# Antibody Mutations at the Surface of a Pentapeptide Repeat Protein

The target was a pentapeptide repeat-containing protein from Cyanophyceae: MSYSVLDLVRDYAAGRRDFQGIELPQADLRGIHLAGADLRSADFRGANLAGANLRGCDLSFADFTGANLSGADLRGCLLFGSDFRGALLEGALLDHADYDAYTHFPAGFDPKAHRLHNISAGVSQ

The starting binder was an antibody Fv: VH: QVQLQESGAGLVKPSETLSLTCGVAGGAILAYDHSWIRQPPGKGLEWIGEILQFGYTFYNPSLKSRVTISVDTSKSQFSLKLSSVTAADTAVYYCARTTDEEPGAKGYAYWGQGTLVTVSS VL: DIQMTQSPSILSASVGDRVTITCRASQSIDDWLAWYQQKPGKAPTLVIYDATTLHSGVPSRFSGTESGTEFTLTISSLQPDDFATYYCQQDFSFPYTFGQGTKLEIK

In silico complex, binder last:
Amino acid sequence: MSYSVLDLVRDYAAGRRDFQGIELPQADLRGIHLAGADLRSADFRGANLAGANLRGCDLSFADFTGANLSGADLRGCLLFGSDFRGALLEGALLDHADYDAYTHFPAGFDPKAHRLHNISAGVSQ
Amino acid sequence: QVQLQESGAGLVKPSETLSLTCGVAGGAILAYDHSWIRQPPGKGLEWIGEILQFGYTFYNPSLKSRVTISVDTSKSQFSLKLSSVTAADTAVYYCARTTDEEPGAKGYAYWGQGTLVTVSS
Amino acid sequence: DIQMTQSPSILSASVGDRVTITCRASQSIDDWLAWYQQKPGKAPTLVIYDATTLHSGVPSRFSGTESGTEFTLTISSLQPDDFATYYCQQDFSFPYTFGQGTKLEIK
Repeated sequence: MSYSVLDLVRDYAAGRRDFQGIELPQADLRGIHLAGADLRSADFRGANLAGANLRGCDLSFADFTGANLSGADLRGCLLFGSDFRGALLEGALLDHADYDAYTHFPAGFDPKAHRLHNISAGVSQ
Repeated sequence: QVQLQESGAGLVKPSETLSLTCGVAGGAILAYDHSWIRQPPGKGLEWIGEILQFGYTFYNPSLKSRVTISVDTSKSQFSLKLSSVTAADTAVYYCARTTDEEPGAKGYAYWGQGTLVTVSS
Repeated sequence: DIQMTQSPSILSASVGDRVTITCRASQSIDDWLAWYQQKPGKAPTLVIYDATTLHSGVPSRFSGTESGTEFTLTISSLQPDDFATYYCQQDFSFPYTFGQGTKLEIK
């Protein structure tokens, strides 16, 4: 059986930080505290992450398509190749999050206006 | 109190590899960005490369084929190797870490004292 | 690469003076700019990050401004400890680059 929200909460509280590839599509993750976690390639499609504390996470290659991230704290995250198309980002804190040319944002979202750092800007090649 | 200290040989022969280690006390090394920065005598500062939180590495394109930055979390150290050195690589080498006053902020708040590496036969 | 151009290269001033050092980026870098102070034989020390944010422990006489691609470091009333070389640095995109430096000397 797949990894549950209760498993995630318990394991994080026990000190685990490596959660690469977890699958929690459409999960209720409102207000979850996951600061500093490695969530690379996680599947959060359609998940409710409103008000979540994701500060300093590695979210690279994670799928947030259709997710609710309203009011979530994403400051200092790594977002390389992650997918936020259709996601709700109203009120999210994104200062100093790093993104690259493969990161996808919702229509009308301007990462420069939200103080994100484009790791690929000025890179030769 | 975060403290950084460079160590390594101060004299390197041309065409050989410059190798330095930065010891990091007082902080989790993969939780912050760390950098190698150099300064030729009497000149300005040049960014060599960075190891980001979680261990991603990026290098100055002018040095890319010659530079490797690596980390040993068990020893709380990160290192620089610069291959095929010439007299142009003579400089004071600094290791540095970003500030912890805001998540993900990039200003280098913590510096080692610097170590002079001379490339000479 | 983003070029950072500082002016002046050398600034002579007296204790108590108000001084301003300018740094211009060759393209937009938003507020991704830091200022460093360096004394002879010592490592740089962080003065300002994010263009205007004073690093903890730095005296309040230091301030930074941003207007487009032009950034300033101002010392409102120069003290003896402030004579040093100052560098700006963009941390907007790799490779990070420094200005060539401004040496602040006693008149």

The site lay on the target's loops. Heavy CDR-H2 covered a patch around target G56, D58, L78 and F80, while CDR-H3 reached target R55, R75, H96 and D98. The light chain met target H96 and the stretch from R115 to A121.

All structures and binding effects described here were computed, not measured. Numbering runs sequentially along each chain and follows no antibody scheme. Each design was made from, and compared with, the best so far, called the template.

## 1. Heavy F54Y/G104T

With heavy F54Y/G104T installed, the antibody was predicted to be an inferior binder. In the template, heavy F54 of CDR-H2 lay against target A37, D38, G56, C57, D58 and L78, while heavy G104 of CDR-H3 grazed target G76 and H96. The variant could not be placed reliably. Either the added hydroxyl or the replacement of a flexible glycine may have spoiled the fit.

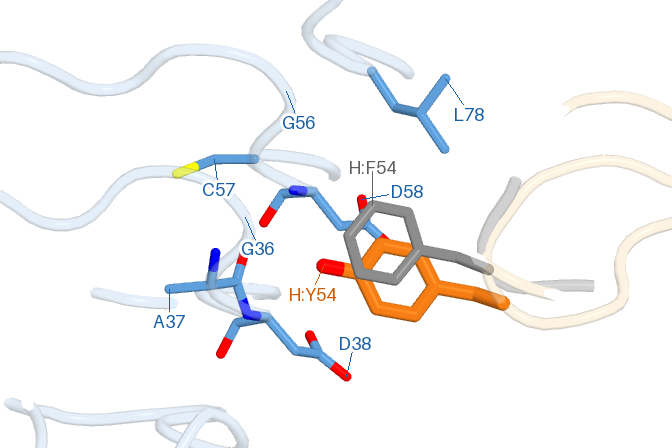
Heavy F54Y overlaid on the template's pose, with the old side chain gray, the new one orange, and target residues including A37, C57 and L78 blue. Dashes in these pictures mark polar contacts in a single prediction; the text counts only contacts that most of the models share.

## 2. Heavy Q53R/T57I

The heavy Q53R/T57I variant, set against the template, was a far stronger predicted binder and became the new template. In CDR-H2, heavy Q53 had touched target L78 and hydrogen-bonded to the backbone of G76. Arginine kept both interactions, adding a hydrogen bond to the target C77 backbone and a salt bridge with D98. Heavy E102 also gained contact with target H96.

Heavy position 57 made no lasting contact before or after. Arginine's long, charged side chain was therefore the likelier cause, although it was not tested alone.

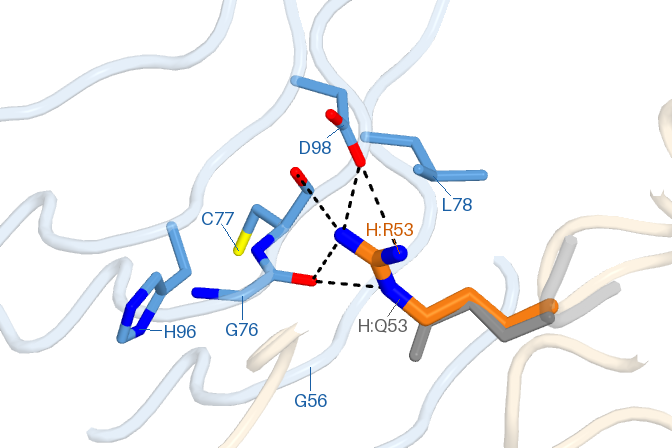
Heavy Q53R beside target G76, C77, L78 and D98.

## 3. Heavy F54I

When the binder carried heavy F54I, its predicted affinity fell sharply. Phenylalanine had spanned the target patch around A37, G56 and L78, and isoleucine gave no dependable model of the complex. A flat ring probably covered this surface in a way that a shorter, branched side chain could not.

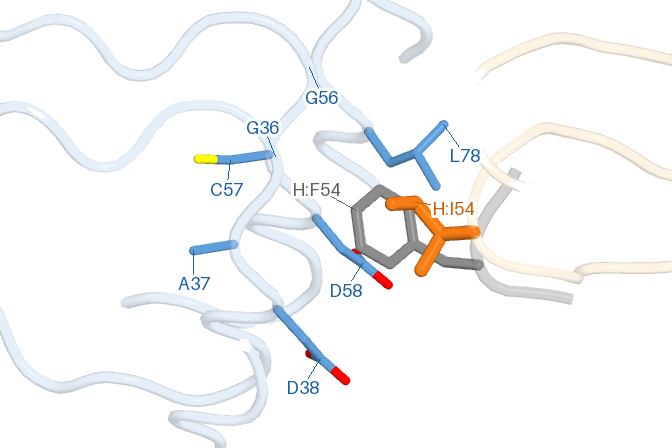
Heavy F54I with target A37, D38, G56, C57 and L78.

## 4. Light F92D

With light F92D installed, the antibody was modelled as a superior binder, and the mutation was carried forward. This CDR-L3 position made a backbone hydrogen bond to target H117 with either side chain, so the direct contacts did not explain the gain.

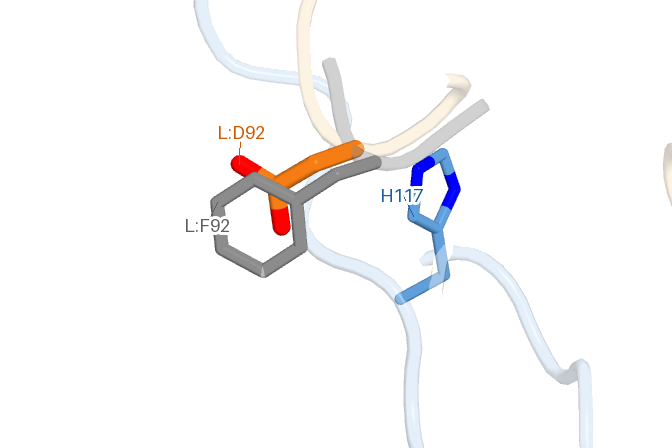
Light F92D next to target H117.

## 5. Heavy F58L / light D91S

Set against the template, this variant was an equivalent binder in the prediction and was not kept. Heavy F58 in CDR-H2 had only brushed target I119, and leucine brushed I119 and A121. Light position 91 in CDR-L3 retained its backbone hydrogen bond to target H117. Heavy R53 lost its bond to target C77 without evident cost.

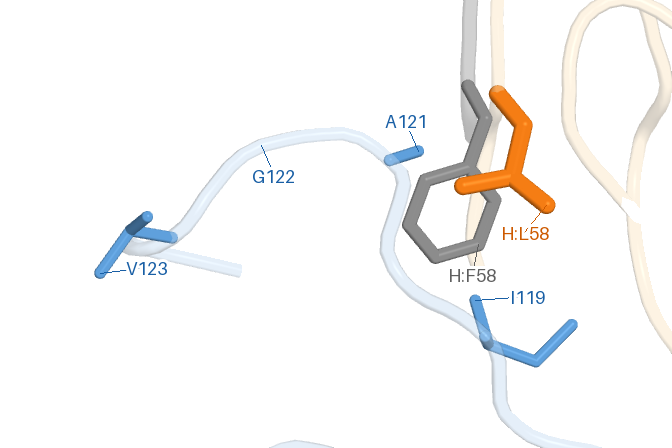
Heavy F58L near target I119, A121 and V123.

## 6. Heavy A105L / light F94Y

When the binder carried these mutations, its computed affinity held steady, and the template stayed. Heavy position 105 in CDR-H3 still rested on target H96, and light position 94 in CDR-L3 on target I119. Both larger side chains apparently fitted, but neither found a new partner.

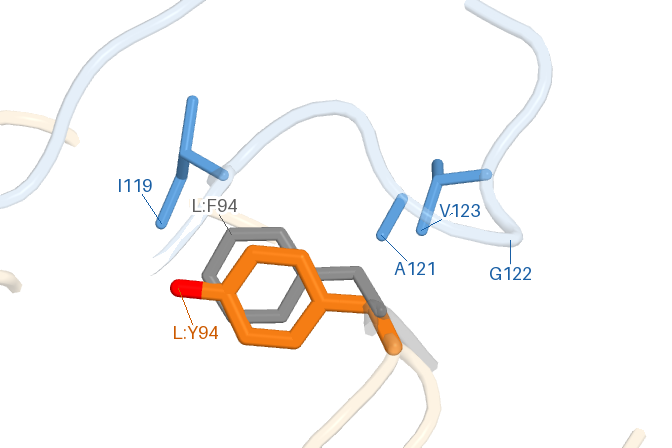
Light F94Y with target I119, A121 and V123.

## 7. Heavy L52V/A105I

With heavy L52V/A105I installed, the antibody was predicted to be an equivalent binder, and neither mutation was retained. In CDR-H2, heavy L52 had touched target F80, whereas valine touched L78, trading one hydrophobic contact for another. Heavy I105 met target H96, as alanine had.

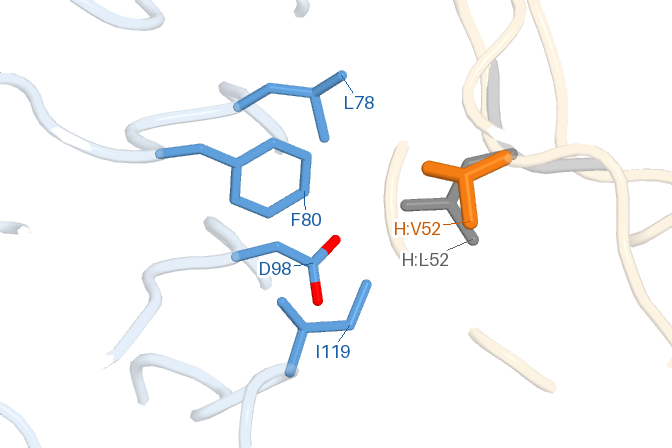
Heavy L52V near target L78 and F80.

## 8. Heavy A105T / light F94Y

This variant was modelled as binding about as well as the template, which remained in place. Heavy T105 kept the packing against target H96 and added a hydrogen bond to it, while light Y94 stayed on target I119. The new bond brought no evident benefit, perhaps because a hydroxyl must give up water to form one.

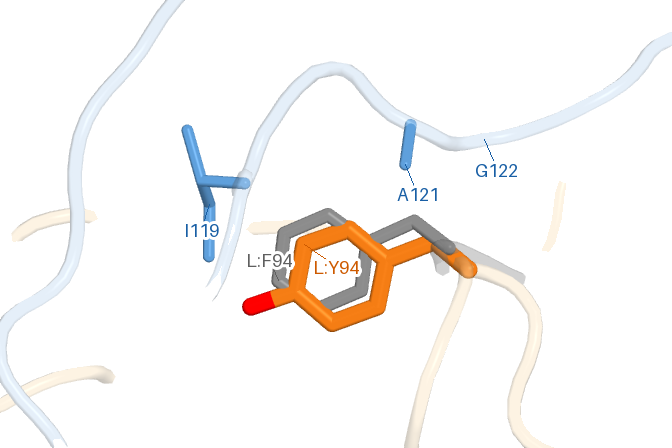
Light F94Y beside target I119, A121 and G122.

## 9. Heavy A105D / light W32N

When the binder carried this pair, its predicted affinity dropped steeply. Light W32 in CDR-L1 had spread across target H96, R115 and H117, but asparagine held no stable contact. Heavy D105 hydrogen-bonded to target H96 in place of alanine's packing. Losing the broad indole ring was a plausible cause, though the added charge may also have contributed.

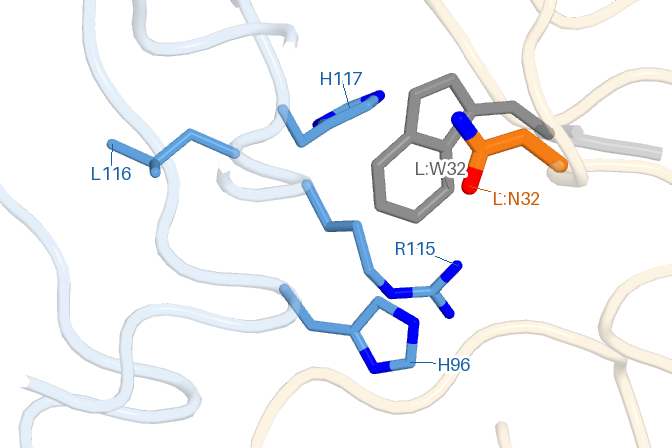
Light W32N with target H96, R115 and H117.

## 10. Light D91Y/F94Y

With light D91Y/F94Y installed, the antibody was a superior binder by prediction and became the template. Light Y91 kept the backbone hydrogen bond to target H117, and light Y94 reached target A121 as well as I119. Heavy F58 also gained target A121, and heavy E102 formed a salt bridge with target R55, although light D92 lost its bond to target H117.

Light F94Y had appeared in pairs that changed little, which hinted at a role for light Y91 or the combination. Neither mutation was tested alone.

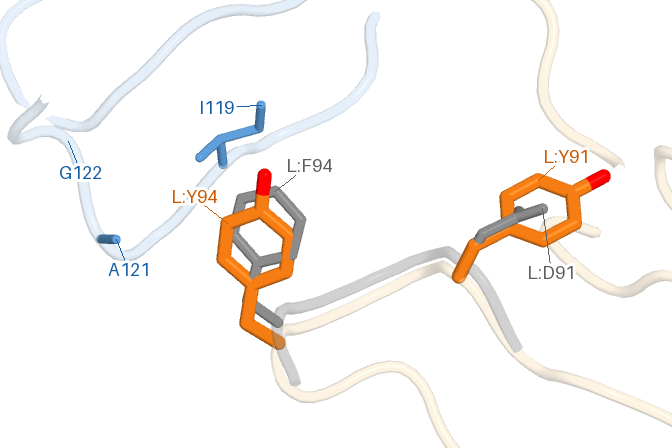
Light D91Y/F94Y with target I119, A121 and G122.

## 11. Heavy R53S / light Y91N

Set against the new template, this variant was a weaker predicted binder. Heavy S53 merely grazed target L78, giving up arginine's hydrogen bonds to G76 and C77 and its salt bridge with D98. Light N91 preserved the backbone bond to target H117. The contacts pointed to serine's short reach, but losing the tyrosine could also have mattered.

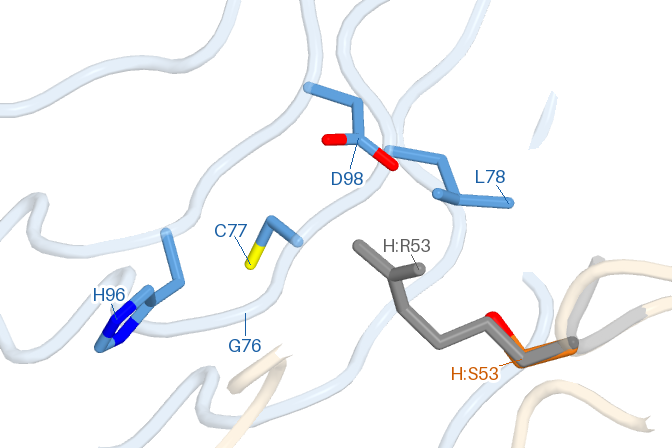
Heavy R53S near target G76, C77, L78 and D98.

## 12. Heavy E101D/E102D

When both CDR-H3 glutamates were shortened to aspartate, computed affinity held steady, and the template was unchanged. Heavy position 101 lost its backbone hydrogen bond to target R55. Heavy D102 reproduced glutamate's salt bridge with target R55 and its contacts with R75 and H96, so the shorter acid seemed sufficient.

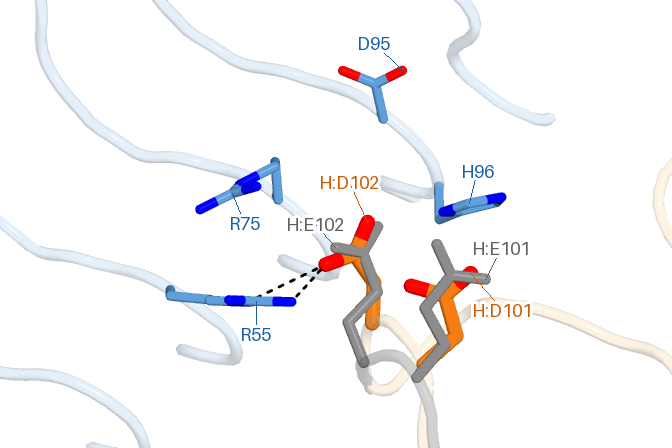
Heavy E101D/E102D with target R55, R75 and H96.

## 13. Heavy A105L / light D31G

With this pair installed, the antibody was predicted to be an equivalent binder and was set aside. Heavy L105 maintained the contact with target H96. Glycine removed the salt bridge between light D31 in CDR-L1 and target R115. That bridge may have been dispensable, or offset by a new one between heavy E102 and target R75.

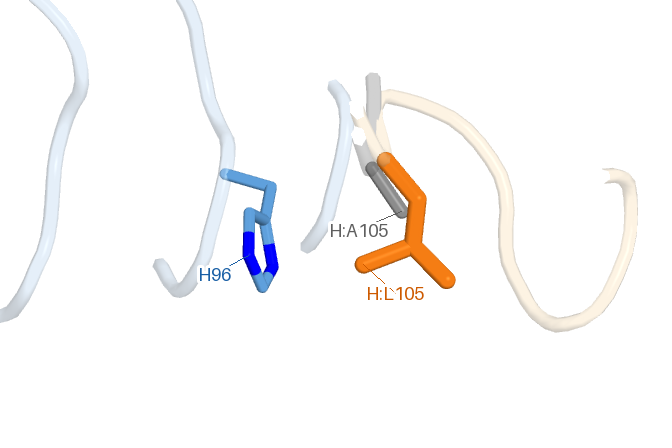
Heavy A105L beside target H96.

## 14. Heavy I57Q/E102D

The heavy I57Q/E102D variant roughly matched the template in predicted binding and did not replace it. Heavy position 57 again had no lasting contact, and heavy D102 retained the interactions with target R55, R75 and H96. The tolerance of glutamine supported the inference that arginine had driven the gain in design 2.

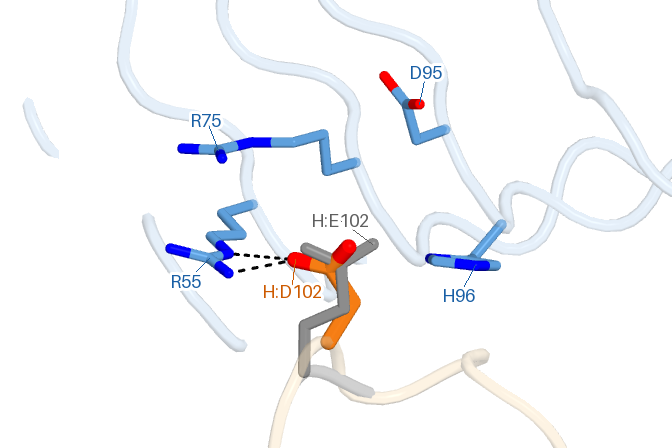
Heavy E102D near target R55, R75 and H96.

## 15. Heavy A105S

When the binder carried heavy A105S, its predicted affinity fell. Alanine had sat against target H96, which serine only skimmed, and heavy K106 lost its salt bridge with target D98. Leucine, isoleucine and threonine had all preserved the packing in designs that held level. The position therefore seemed to need nonpolar surface, which threonine's methyl group offers and serine lacks.

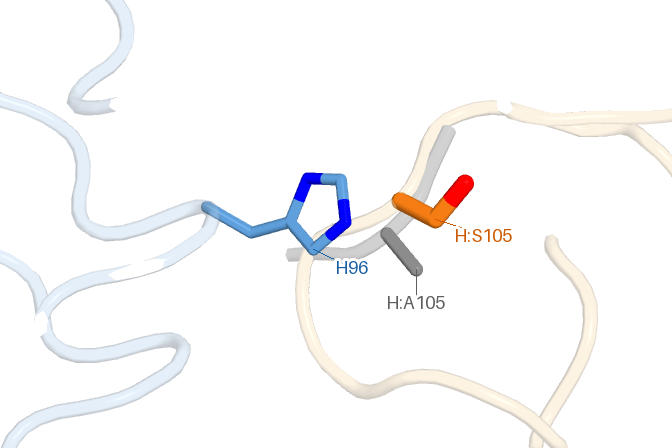
Heavy A105S next to target H96.

## 16. Heavy E102D

With heavy E102D installed alone, the antibody was modelled as an equivalent binder, and the template stood. This time aspartate only lay against target H96, without the hydrogen bond to it, the R55 salt bridge or the R75 contact. These interactions came and went among similarly ranked designs, suggesting that they contributed little.

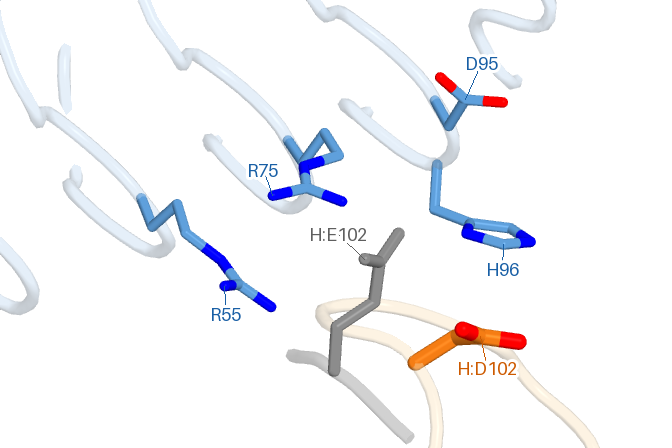
Heavy E102D with target R55, R75, D95 and H96.

## 17. Heavy R53T/G55Q

The heavy R53T/G55Q variant, set against the template, was a weaker predicted binder. Heavy position 55 in CDR-H2 had no stable contact in either form. Heavy T53, like serine earlier, scarcely reached target L78 and lost the bonds to G76, C77 and D98, again implicating the removal of arginine.

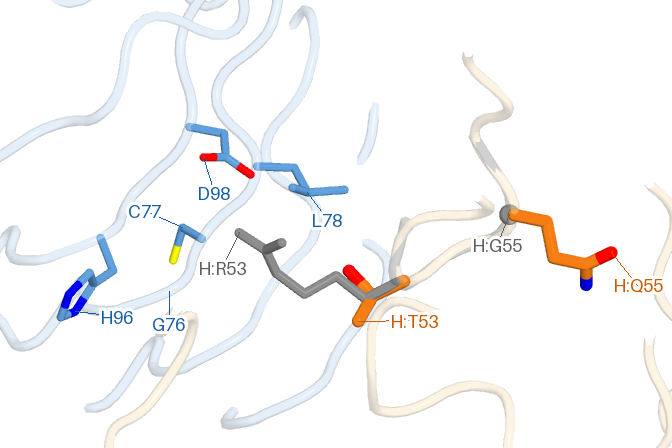
Heavy R53T/G55Q near target G76, C77, L78 and D98.

## What the predictions favored

The best overall was design 10, which carried heavy Q53R/T57I and light D91Y/F92D/F94Y and was predicted to bind far better than the start: VH: QVQLQESGAGLVKPSETLSLTCGVAGGAILAYDHSWIRQPPGKGLEWIGEILRFGYIFYNPSLKSRVTISVDTSKSQFSLKLSSVTAADTAVYYCARTTDEEPGAKGYAYWGQGTLVTVSS VL: DIQMTQSPSILSASVGDRVTITCRASQSIDDWLAWYQQKPGKAPTLVIYDATTLHSGVPSRFSGTESGTEFTLTISSLQPDDFATYYCQQYDSYPYTFGQGTKLEIK

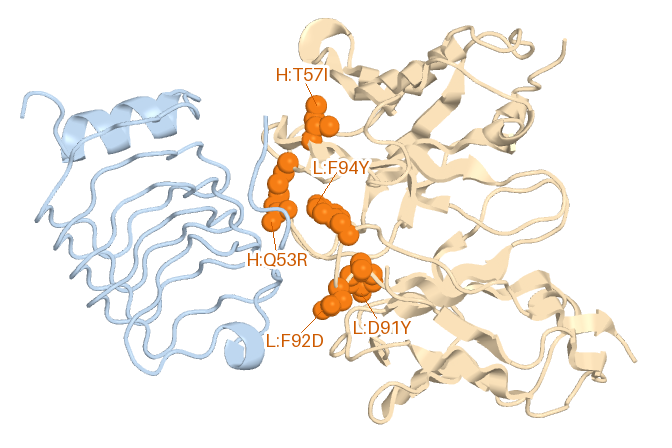
The final complex, with the target pale blue, the binder pale orange, and side chains that differ from the start as orange spheres.

In the heavy chain, the predictions favored arginine at 53, long enough to link the target's G76 and C77 backbone with D98, and phenylalanine at 54 on the neighboring patch. Heavy Y56 engaged target D58, S60, L78 and F80 but was never varied. Heavy 105 suited a side chain able to pack against target H96, and alanine was enough.

In the light chain, they favored tryptophan at 32 across target H96, R115 and H117, aspartate at 92, and tyrosines together at 91 and 94 along the stretch from target H117 to A121.

Heavy 52, 57, 58, 101 and 102 and light 31 tolerated the replacements tried. The clearest changes to avoid were heavy F54I and A105S, each of which lowered predicted affinity alone. Paired mutations also argued against short polar residues at heavy 53, against heavy F54Y/G104T, and against light W32N with heavy A105D.